# Fitting a nanobody to adenylate kinase

An arginine with tyrosines for neighbours marks this site on adenylate kinase from Candidatus Amesbacteria. Around it lies a mostly helical surface rich in glutamate and lysine.

The target sequence is: MTYLVGGTPRAGKTALKKLLLGKYGIPGFCTDYLRDALGHEAPKFGIKKGMSDIEKSEILWPFFKGILNQRIKYYKDDLLVEGTNFLPRYLSEYKEKNDIKMVFLGYADLDPEEKLKQIRNNPGAEGEWTSDMSDSELRDLVDEFIKISKYYESECAKYGIKYFDTSKNFEDVIKQAADYLTGK

The starting nanobody is: QVQLQESGGGLVQAGGSLRLSCAASGNLDRLLEMGWYRQAPGKEREFVAGIDRPGRTFYADSVKGRFTISRDNAKNTVYLQMNSLKPEDTAVYYCAVMMLLRPGSSDVETYWGQGTQVTVSS

The predicted pose of the binder on its target:
Amino acid sequence: MTYLVGGTPRAGKTALKKLLLGKYGIPGFCTDYLRDALGHEAPKFGIKKGMSDIEKSEILWPFFKGILNQRIKYYKDDLLVEGTNFLPRYLSEYKEKNDIKMVFLGYADLDPEEKLKQIRNNPGAEGEWTSDMSDSELRDLVDEFIKISKYYESECAKYGIKYFDTSKNFEDVIKQAADYLTGK
Amino acid sequence: QVQLQESGGGLVQAGGSLRLSCAASGNLDRLLEMGWYRQAPGKEREFVAGIDRPGRTFYADSVKGRFTISRDNAKNTVYLQMNSLKPEDTAVYYCAVMMLLRPGSSDVETYWGQGTQVTVSS
Repeated sequence: MTYLVGGTPRAGKTALKKLLLGKYGIPGFCTDYLRDALGHEAPKFGIKKGMSDIEKSEILWPFFKGILNQRIKYYKDDLLVEGTNFLPRYLSEYKEKNDIKMVFLGYADLDPEEKLKQIRNNPGAEGEWTSDMSDSELRDLVDEFIKISKYYESECAKYGIKYFDTSKNFEDVIKQAADYLTGK
Repeated sequence: QVQLQESGGGLVQAGGSLRLSCAASGNLDRLLEMGWYRQAPGKEREFVAGIDRPGRTFYADSVKGRFTISRDNAKNTVYLQMNSLKPEDTAVYYCAVMMLLRPGSSDVETYWGQGTQVTVSS
């Protein structure tokens, strides 16, 4: 089974990945590493600084499609694949595949100031990439993350893909997402 | 920036067919998707069909197998062929074009047509 987890940074993809590993022994793979490797080592594919996650996702889809098709054809093991650059539109072609389950995580309804406080109070063992940002820079980033969360929520509804909003009751929502993915 | 001209609506008997068209003008270099939504009286607007920039097609479950979306890239025109129409397909049909607002932005803008009425009598 391939478990796909898309969504906004800091929406809970790492927490969900850790929960599936700890409870079910399902290993996880982060596609952000592939994105960054392609951007640094294969600039001919066009991933550049300053591109939005939507723009990067357009470039990355052929690589993700290749991974998914190979897993469907040749691999029987359980794997969680998570990343920032999945688009619901592209994943909609896979939602009826027997070997694939998918969710998106976001915080479309969260107040930007509240999210900024959450990030500062919980700088996170998963990623300290925000620790060097000023409050002004972090606020701009949070505003962008809320915009893309609203986009994911809307696109998931359009294509019948499950979206979980983690802005409230974070731990309970992550548990619900895990139960949805695993069929419990 | 993007302007949409819809045509092809009308009155048809159940089991009949209609073909909607939507011509888009303006700069479409940042196009994500063109498509059709519909809104019945007293209901929310719902997705019907879409075609993305590479030409992949997507359908709501309620119309799958009956409706076909297509695009003429030379005319920037999208078509919705509606076959085996049912009274529950009665709605105002809206053409939609979804665009990235600017380079490097995650802001997505949706441009809407004026709507065309489709009425299916029993």

Every structure here is a model, and every effect on binding is predicted by an interface score rather than measured. Each trial makes one substitution in the working design, meaning the best binder so far. Residues are numbered sequentially along each chain, not by an antibody scheme.

## 1. Leucine 32 to tyrosine

The binder's Leu32, in the CDR1 loop, only grazes target Ile54, Glu58, Arg89 and Tyr151. What happens when a larger, aromatic tyrosine takes its place?

The variant ranks lower, and Leu32 stays. The model cannot place this binder with confidence, so there are no new contacts to interpret. Possibly the space around the leucine is too tight for a rigid ring.

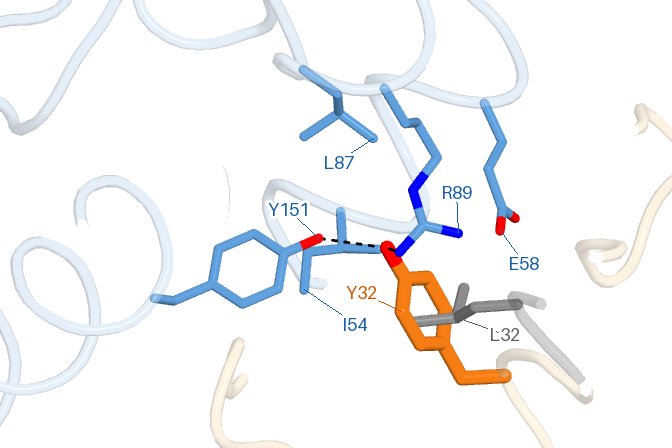
Leucine 32 to tyrosine, with the old side chain in gray, the new one in orange, and target residues including Ile54, Arg89 and Tyr151 in blue. Each close-up shows one of several predicted models, with close polar atoms joined by dashes; the text follows the consensus of the predictions, so the two can differ.

## 2. Glycine 104 to threonine

In CDR3, Gly104 hydrogen-bonds through its backbone to target Glu55. How does the loop take to threonine, which adds a small, branched side chain?

The ranking is about the same, and the working design keeps glycine. Thr104 merely brushes target Gly50, Ser52 and Glu144. Elsewhere, binder Pro103 gains a backbone hydrogen bond with target Ser52, and binder Ser106 settles against target Lys147, which may offset the lost bond.

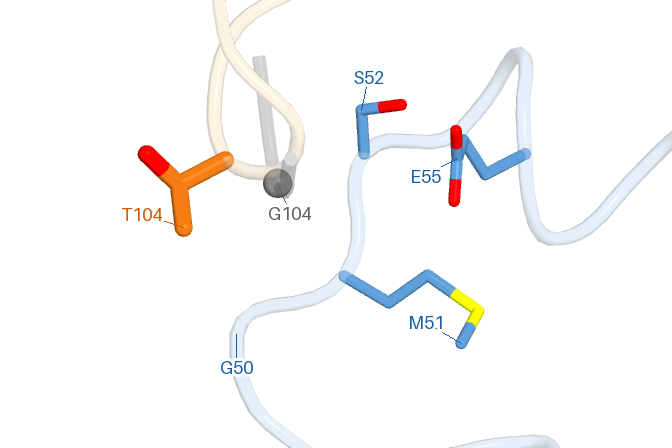
Glycine 104 to threonine, beside target Gly50, Met51, Ser52 and Glu55.

## 3. Phenylalanine 58 to glutamate

Phe58, in CDR2, rests against target Arg89 and Tyr159. Does a negative glutamate suit this spot beside an arginine more or less than a ring does?

Glutamate is far inferior by the score and is discarded. No reliable bound arrangement emerges. A plausible reading is that the ring supplies a broad packing surface, whereas a carboxylate would have to shed water with no guarantee of a well-aligned salt bridge.

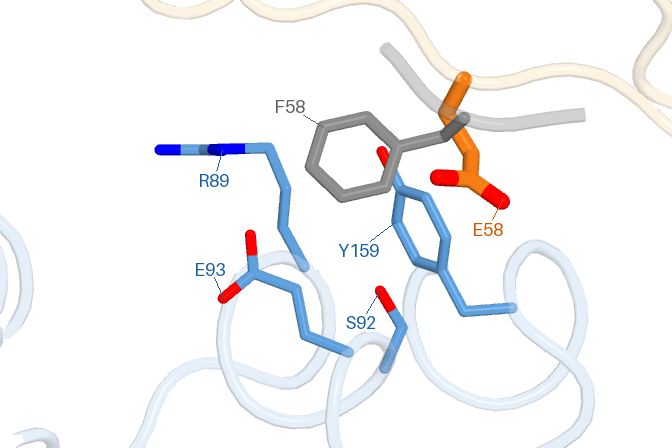
Phenylalanine 58 to glutamate, with target Arg89, Ser92, Glu93 and Tyr159.

## 4. Serine 106 to isoleucine

Ser106, in CDR3, hydrogen-bonds to target Glu144 through both its backbone and its hydroxyl. What does a hydrophobic isoleucine do here?

It ranks far lower, so serine remains. The modelled complex is too uncertain to show contacts. Isoleucine is bulky and branches right next to the backbone, which may disturb the shape of the loop.

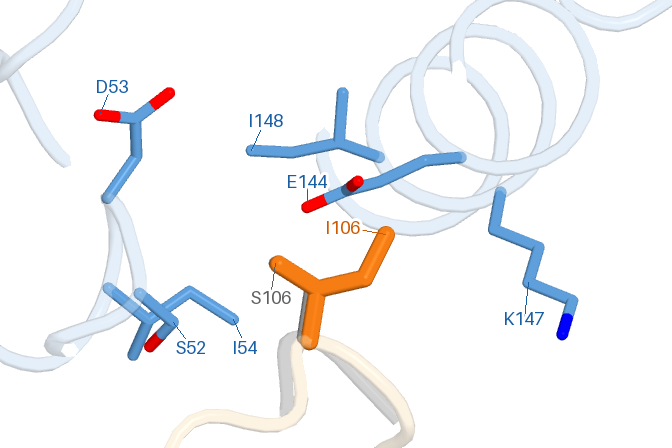
Serine 106 to isoleucine, near target Asp53, Ile54, Glu144, Lys147 and Ile148.

## 5. Methionine 98 to glutamine

Met98, in CDR3, lies against target Tyr151. How does glutamine, similar in length but polar, compare?

Glutamine ranks higher and enters the working design. Gln98 makes only light contact with target Arg89, Tyr151, Glu155 and Lys158, while binder Ser106 gains packing against target Lys147. These contacts do not clearly explain the gain, though an amide may suit such charged surroundings better than methionine does.

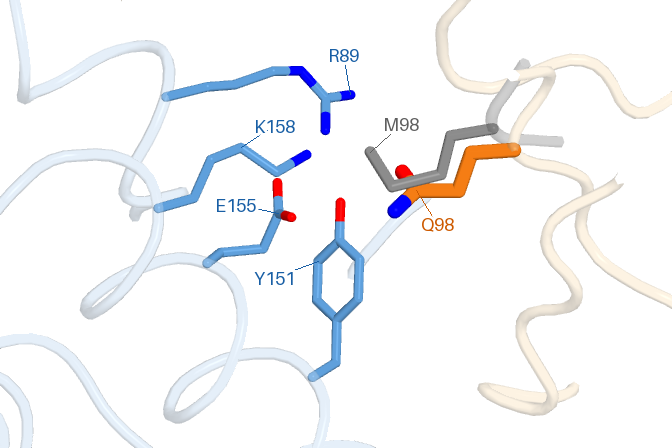
Methionine 98 to glutamine, among target Arg89, Tyr151, Glu155 and Lys158.

## 6. Leucine 32 to tyrosine, with Gln98 present

In the new working design, Leu32 of CDR1 packs against target Ile54. How does tyrosine fare in this altered setting?

The design ranks far lower, and leucine is retained. Once more the binder has no dependable placement. Two losses in two backgrounds suggest that the trouble lies with tyrosine's own size or shape.

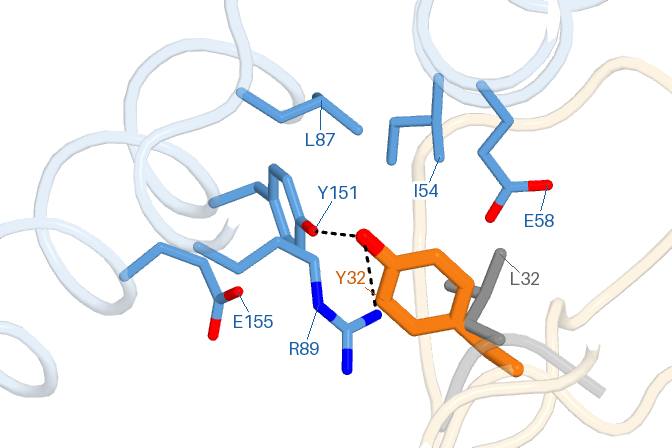
Leucine 32 to tyrosine, with target Ile54, Glu58, Arg89, Tyr151 and Glu155.

## 7. Valine 108 to tyrosine

Val108, in CDR3, leans on target Tyr151. What comes of setting a second tyrosine against that ring?

The score hardly separates the two, and valine stays. Tyr108 packs against the same partner. Meanwhile, binder Gly104 loses its backbone bond to target Glu55, and binder Asp52 comes close to the like-charged target Glu58. The larger ring appears to be tolerated without net benefit.

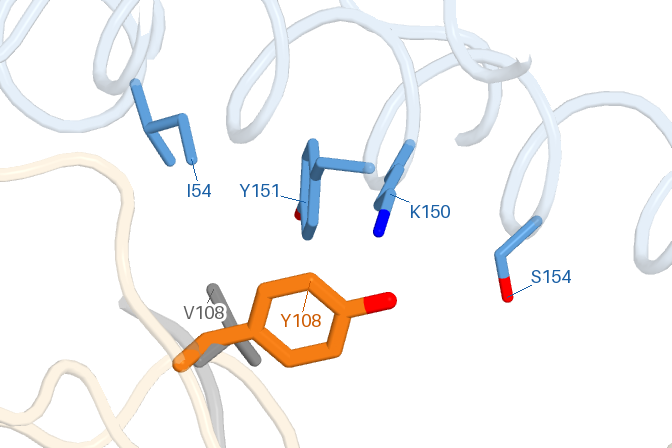
Valine 108 to tyrosine, near target Ile54, Lys150, Tyr151 and Ser154.

## 8. Serine 106 to alanine

Binder Ser106 now touches target Lys147 and Ile148 as well as bonding to Glu144. How much does its hydroxyl, which alanine lacks, matter?

Apparently little, since the variant ranks about level, and the working design is unchanged. Ala106 keeps the backbone bond and the packing. Binder Ser105 picks up a hydrogen bond to target Glu144 and binder Gln98 one to target Tyr151, while binder Asp52 loses its salt bridge to target Arg89. The gains may compensate for the losses.

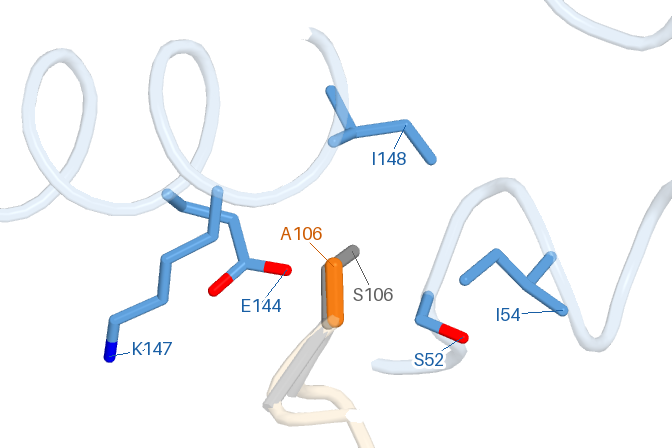
Serine 106 to alanine, beside target Glu144, Lys147 and Ile148.

## 9. Aspartate 52 to asparagine

Asp52, in CDR2, forms a salt bridge with target Arg89. What follows if asparagine keeps the shape but removes the charge?

The result is inferior by the score, so aspartate is kept. Asn52 only skims target Arg89 and Tyr90. Binder Arg56 also ends up near the like-charged target Lys65, and binder Ser106 leaves target Lys147. The missing charge pair probably contributes to the drop.

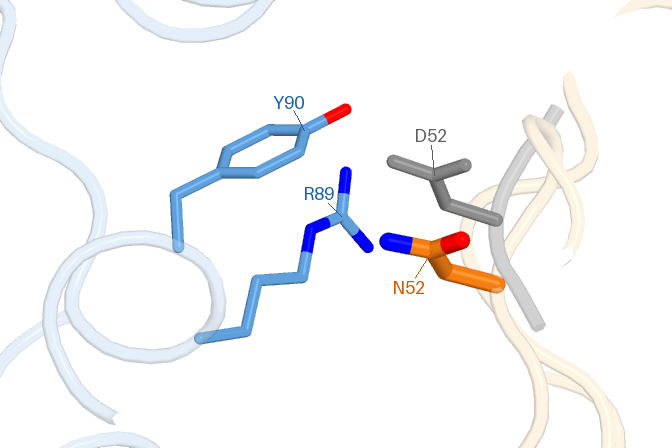
Aspartate 52 to asparagine, with target Arg89 and Tyr90.

## 10. Serine 106 to asparagine

Binder Ser106 still bonds to target Glu144 and sits against Lys147 and Ile148. How does asparagine, longer and tipped with an amide, fit here?

It ranks higher and is carried forward with Gln98. Asn106 preserves the packing and the backbone bond to target Glu144, and binder Ser105 gains a hydrogen bond to that glutamate. The new side chain also lies against target Asp53, hydrogen-bonding to its side chain and to the backbone of Asp53 and Ile54. The likely advantage is that one compact residue now links two separate stretches of the target.

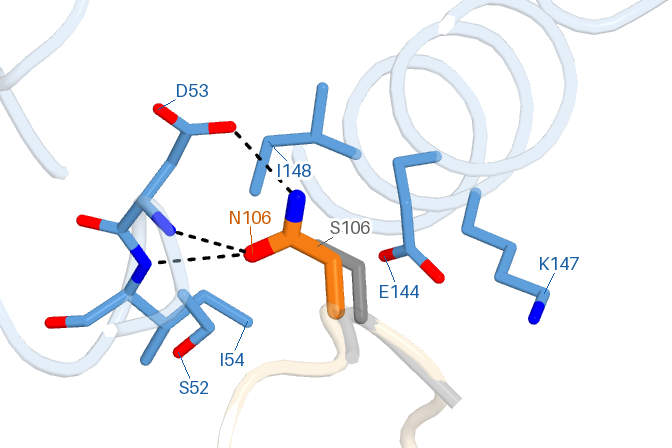
Serine 106 to asparagine, among target Asp53, Ile54, Glu144, Lys147 and Ile148.

## 11. Arginine 53 to lysine

The binder's Arg53, in CDR2, makes a salt bridge with target Glu58. Does it matter if lysine carries the positive charge instead?

The two rank about equally, and arginine remains. Lys53 finds no consistent partner on the target, which suggests that this bridge adds little. Charge pairs can be worth little when water competes for both partners.

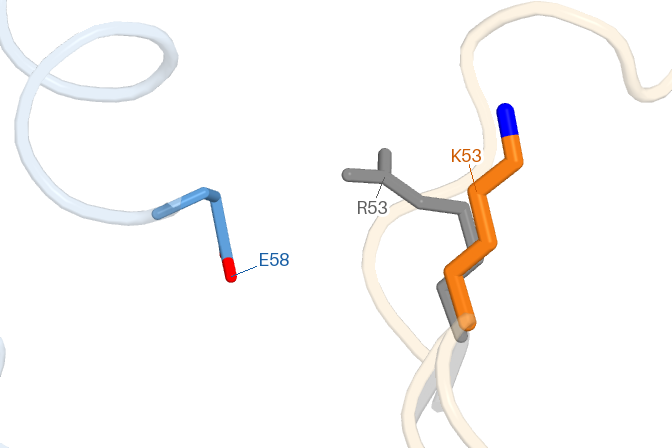
Arginine 53 to lysine, with target Glu58.

## 12. Arginine 56 to tyrosine

Arg56, in CDR2, lies along target Tyr90 and hydrogen-bonds to it. What is the effect of trading its flexible, charged side chain for a neutral ring?

Tyrosine is superior by the score and joins the working design. Tyr56 gives up the hydrogen bond but packs against both Trp61 and Tyr90 of the target. Binder Asp52 gains packing with target Tyr90, as does binder Asn106 with target Ile54. A ring probably complements this aromatic patch, and removing a positive charge near target Lys65 may also help.

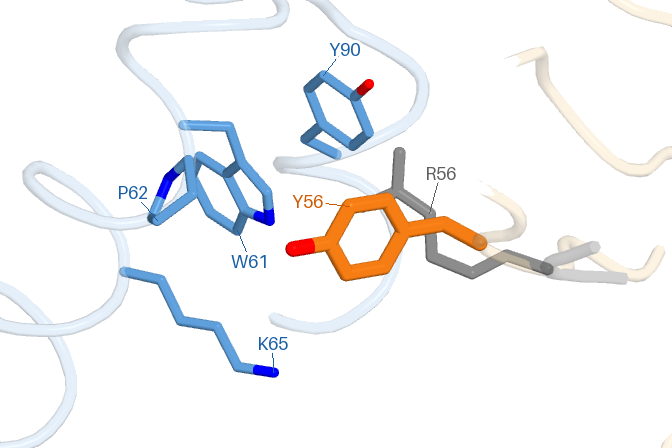
Arginine 56 to tyrosine, beside target Trp61, Pro62, Lys65 and Tyr90.

## 13. Aspartate 52 to glutamine

Binder Asp52 now nestles against target Arg89 and Tyr90, with a salt bridge to the first and a hydrogen bond to the second. It also sits near the negative target Glu58. How does a longer, neutral glutamine change the balance?

The variant ranks far lower and is dropped. Yet Gln52 hydrogen-bonds to all three target residues, and binder Gly104 and Ser105 gain backbone bonds to target Glu55 and Ser52. These additions seem unable to replace the lost salt bridge and close packing.

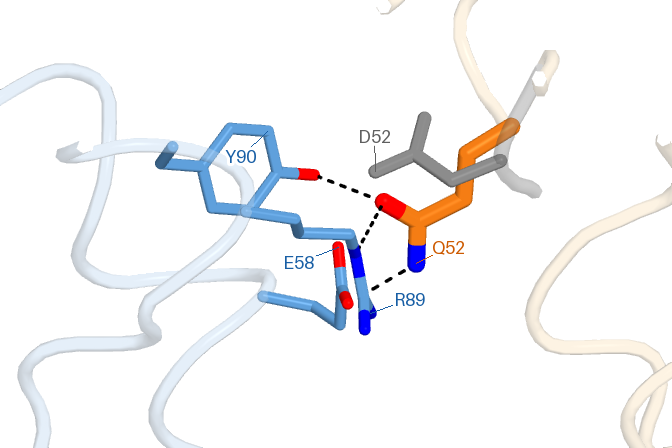
Aspartate 52 to glutamine, with target Glu58, Arg89 and Tyr90.

## 14. Asparagine 106 to tyrosine

Binder Asn106 hydrogen-bonds to target Asp53, Ile54 and Glu144 and packs against Asp53, Ile54 and Ile148. What does tyrosine's broader surface do in this space?

It ranks lower, leaving asparagine in place. Tyr106 spreads its packing to target Ser52, Glu144 and Lys147 and keeps the bonds to Asp53 and Glu144. However, the bond to the Ile54 backbone disappears, and binder Asp107 approaches the like-charged target Glu144. Precise polar fit may count for more here than added surface.

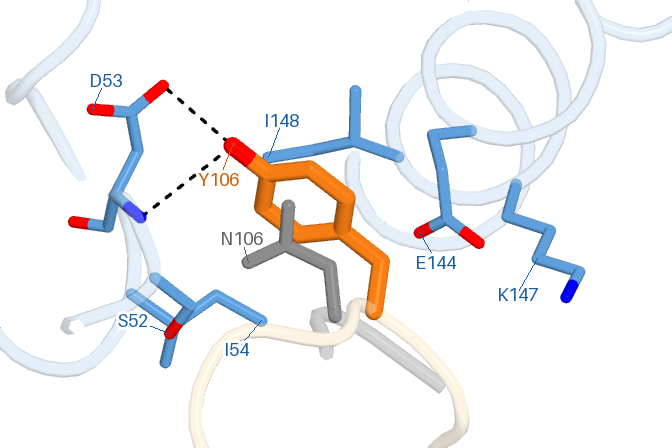
Asparagine 106 to tyrosine, among target Ser52, Asp53, Ile54, Glu144, Lys147 and Ile148.

## 15. Aspartate 52 to asparagine, with Tyr56 and Asn106 present

Binder Asp52 pairs with target Arg89 and bonds to Tyr90, with the like charge of Glu58 close by. In this setting, how does a neutral residue of the same size compare?

Asparagine is again inferior by the score, and aspartate stays. Asn52 hydrogen-bonds to target Glu58 and Tyr90 but no longer engages Arg89. Binder Arg53 loses its bridge to target Glu58, and binder Gln98 its hydrogen bond to target Glu155. Every replacement tried at position 52 points toward the value of a negative charge beside the target's arginine.

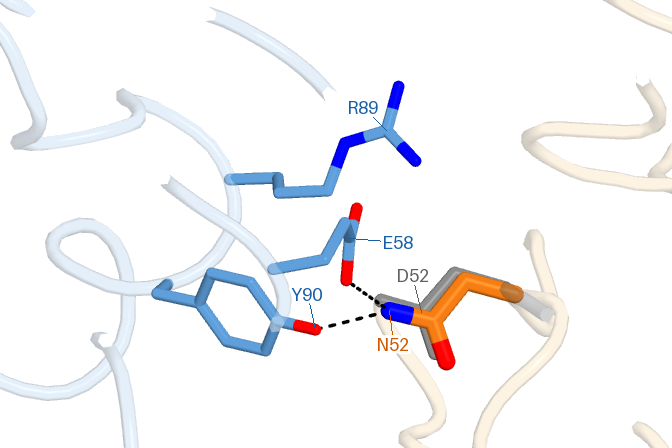
Aspartate 52 to asparagine, near target Glu58, Arg89 and Tyr90.

## 16. Phenylalanine 58 to tyrosine

Binder Phe58 is in contact with target Arg89, Tyr90 and Tyr159. What difference does a hydroxyl on its ring make?

The design ranks lower, so phenylalanine is kept. Tyr58 has the same partners, but binder Asp52 loses its packing and hydrogen bond with target Tyr90, and binder Asn106 its packing with target Ile54. Binder Gln98 and Gly104 gain bonds to target Tyr151 and Glu55. The hydroxyl shows no hydrogen bond to the target and may nudge the interface out of its preferred fit.

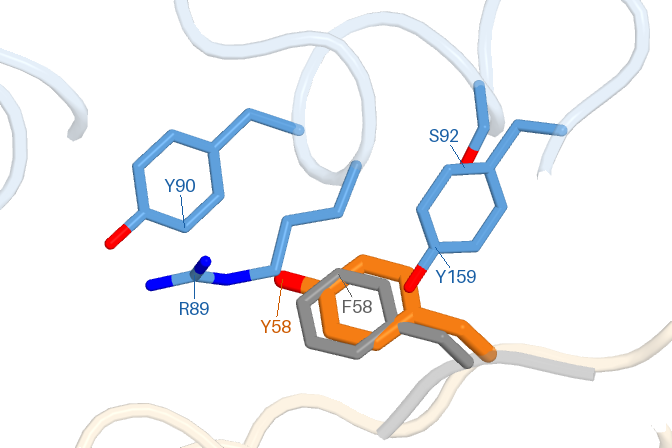
Phenylalanine 58 to tyrosine, with target Arg89, Tyr90, Ser92 and Tyr159.

## What the target favors

The best design overall combines methionine 98 to glutamine, serine 106 to asparagine and arginine 56 to tyrosine. It ranks far higher than the starting nanobody, and its interface is predicted with confidence.

Its sequence is: QVQLQESGGGLVQAGGSLRLSCAASGNLDRLLEMGWYRQAPGKEREFVAGIDRPGYTFYADSVKGRFTISRDNAKNTVYLQMNSLKPEDTAVYYCAVQMLLRPGSNDVETYWGQGTQVTVSS

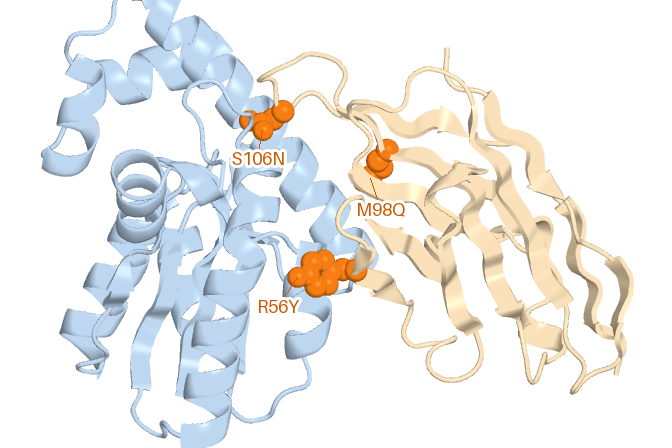
The whole final complex, with the target in pale blue, the binder in pale orange and the side chains that differ from the start as orange spheres.

In CDR2, the predictions favor a short, negative Asp52 against target Arg89, accompanied by two rings: Tyr56 on target Trp61 and Tyr90, and Phe58 on target Arg89, Tyr90 and Tyr159. In CDR3 they favor amides, with Gln98 bonding to target Glu155 and Asn106 reaching from target Glu144 across to Asp53 and Ile54. In CDR1 they prefer leucine to tyrosine at position 32, beside target Ile54.

Binder Glu33, Tyr37 and Phe47 also meet the target's Lys158 and Tyr159 patch, and binder Asp107 pairs with target Lys147, but no trial tests their importance. The substitutions tried at binder positions 53, 104 and 108 make little difference.

For predicted binding, the changes to avoid are neutralizing position 52, putting glutamate or tyrosine at 58, and placing tyrosine at 32 or isoleucine or tyrosine at 106. At this site, the predictions favor side chains matched to their partners in size and chemistry over those that simply touch more of the target.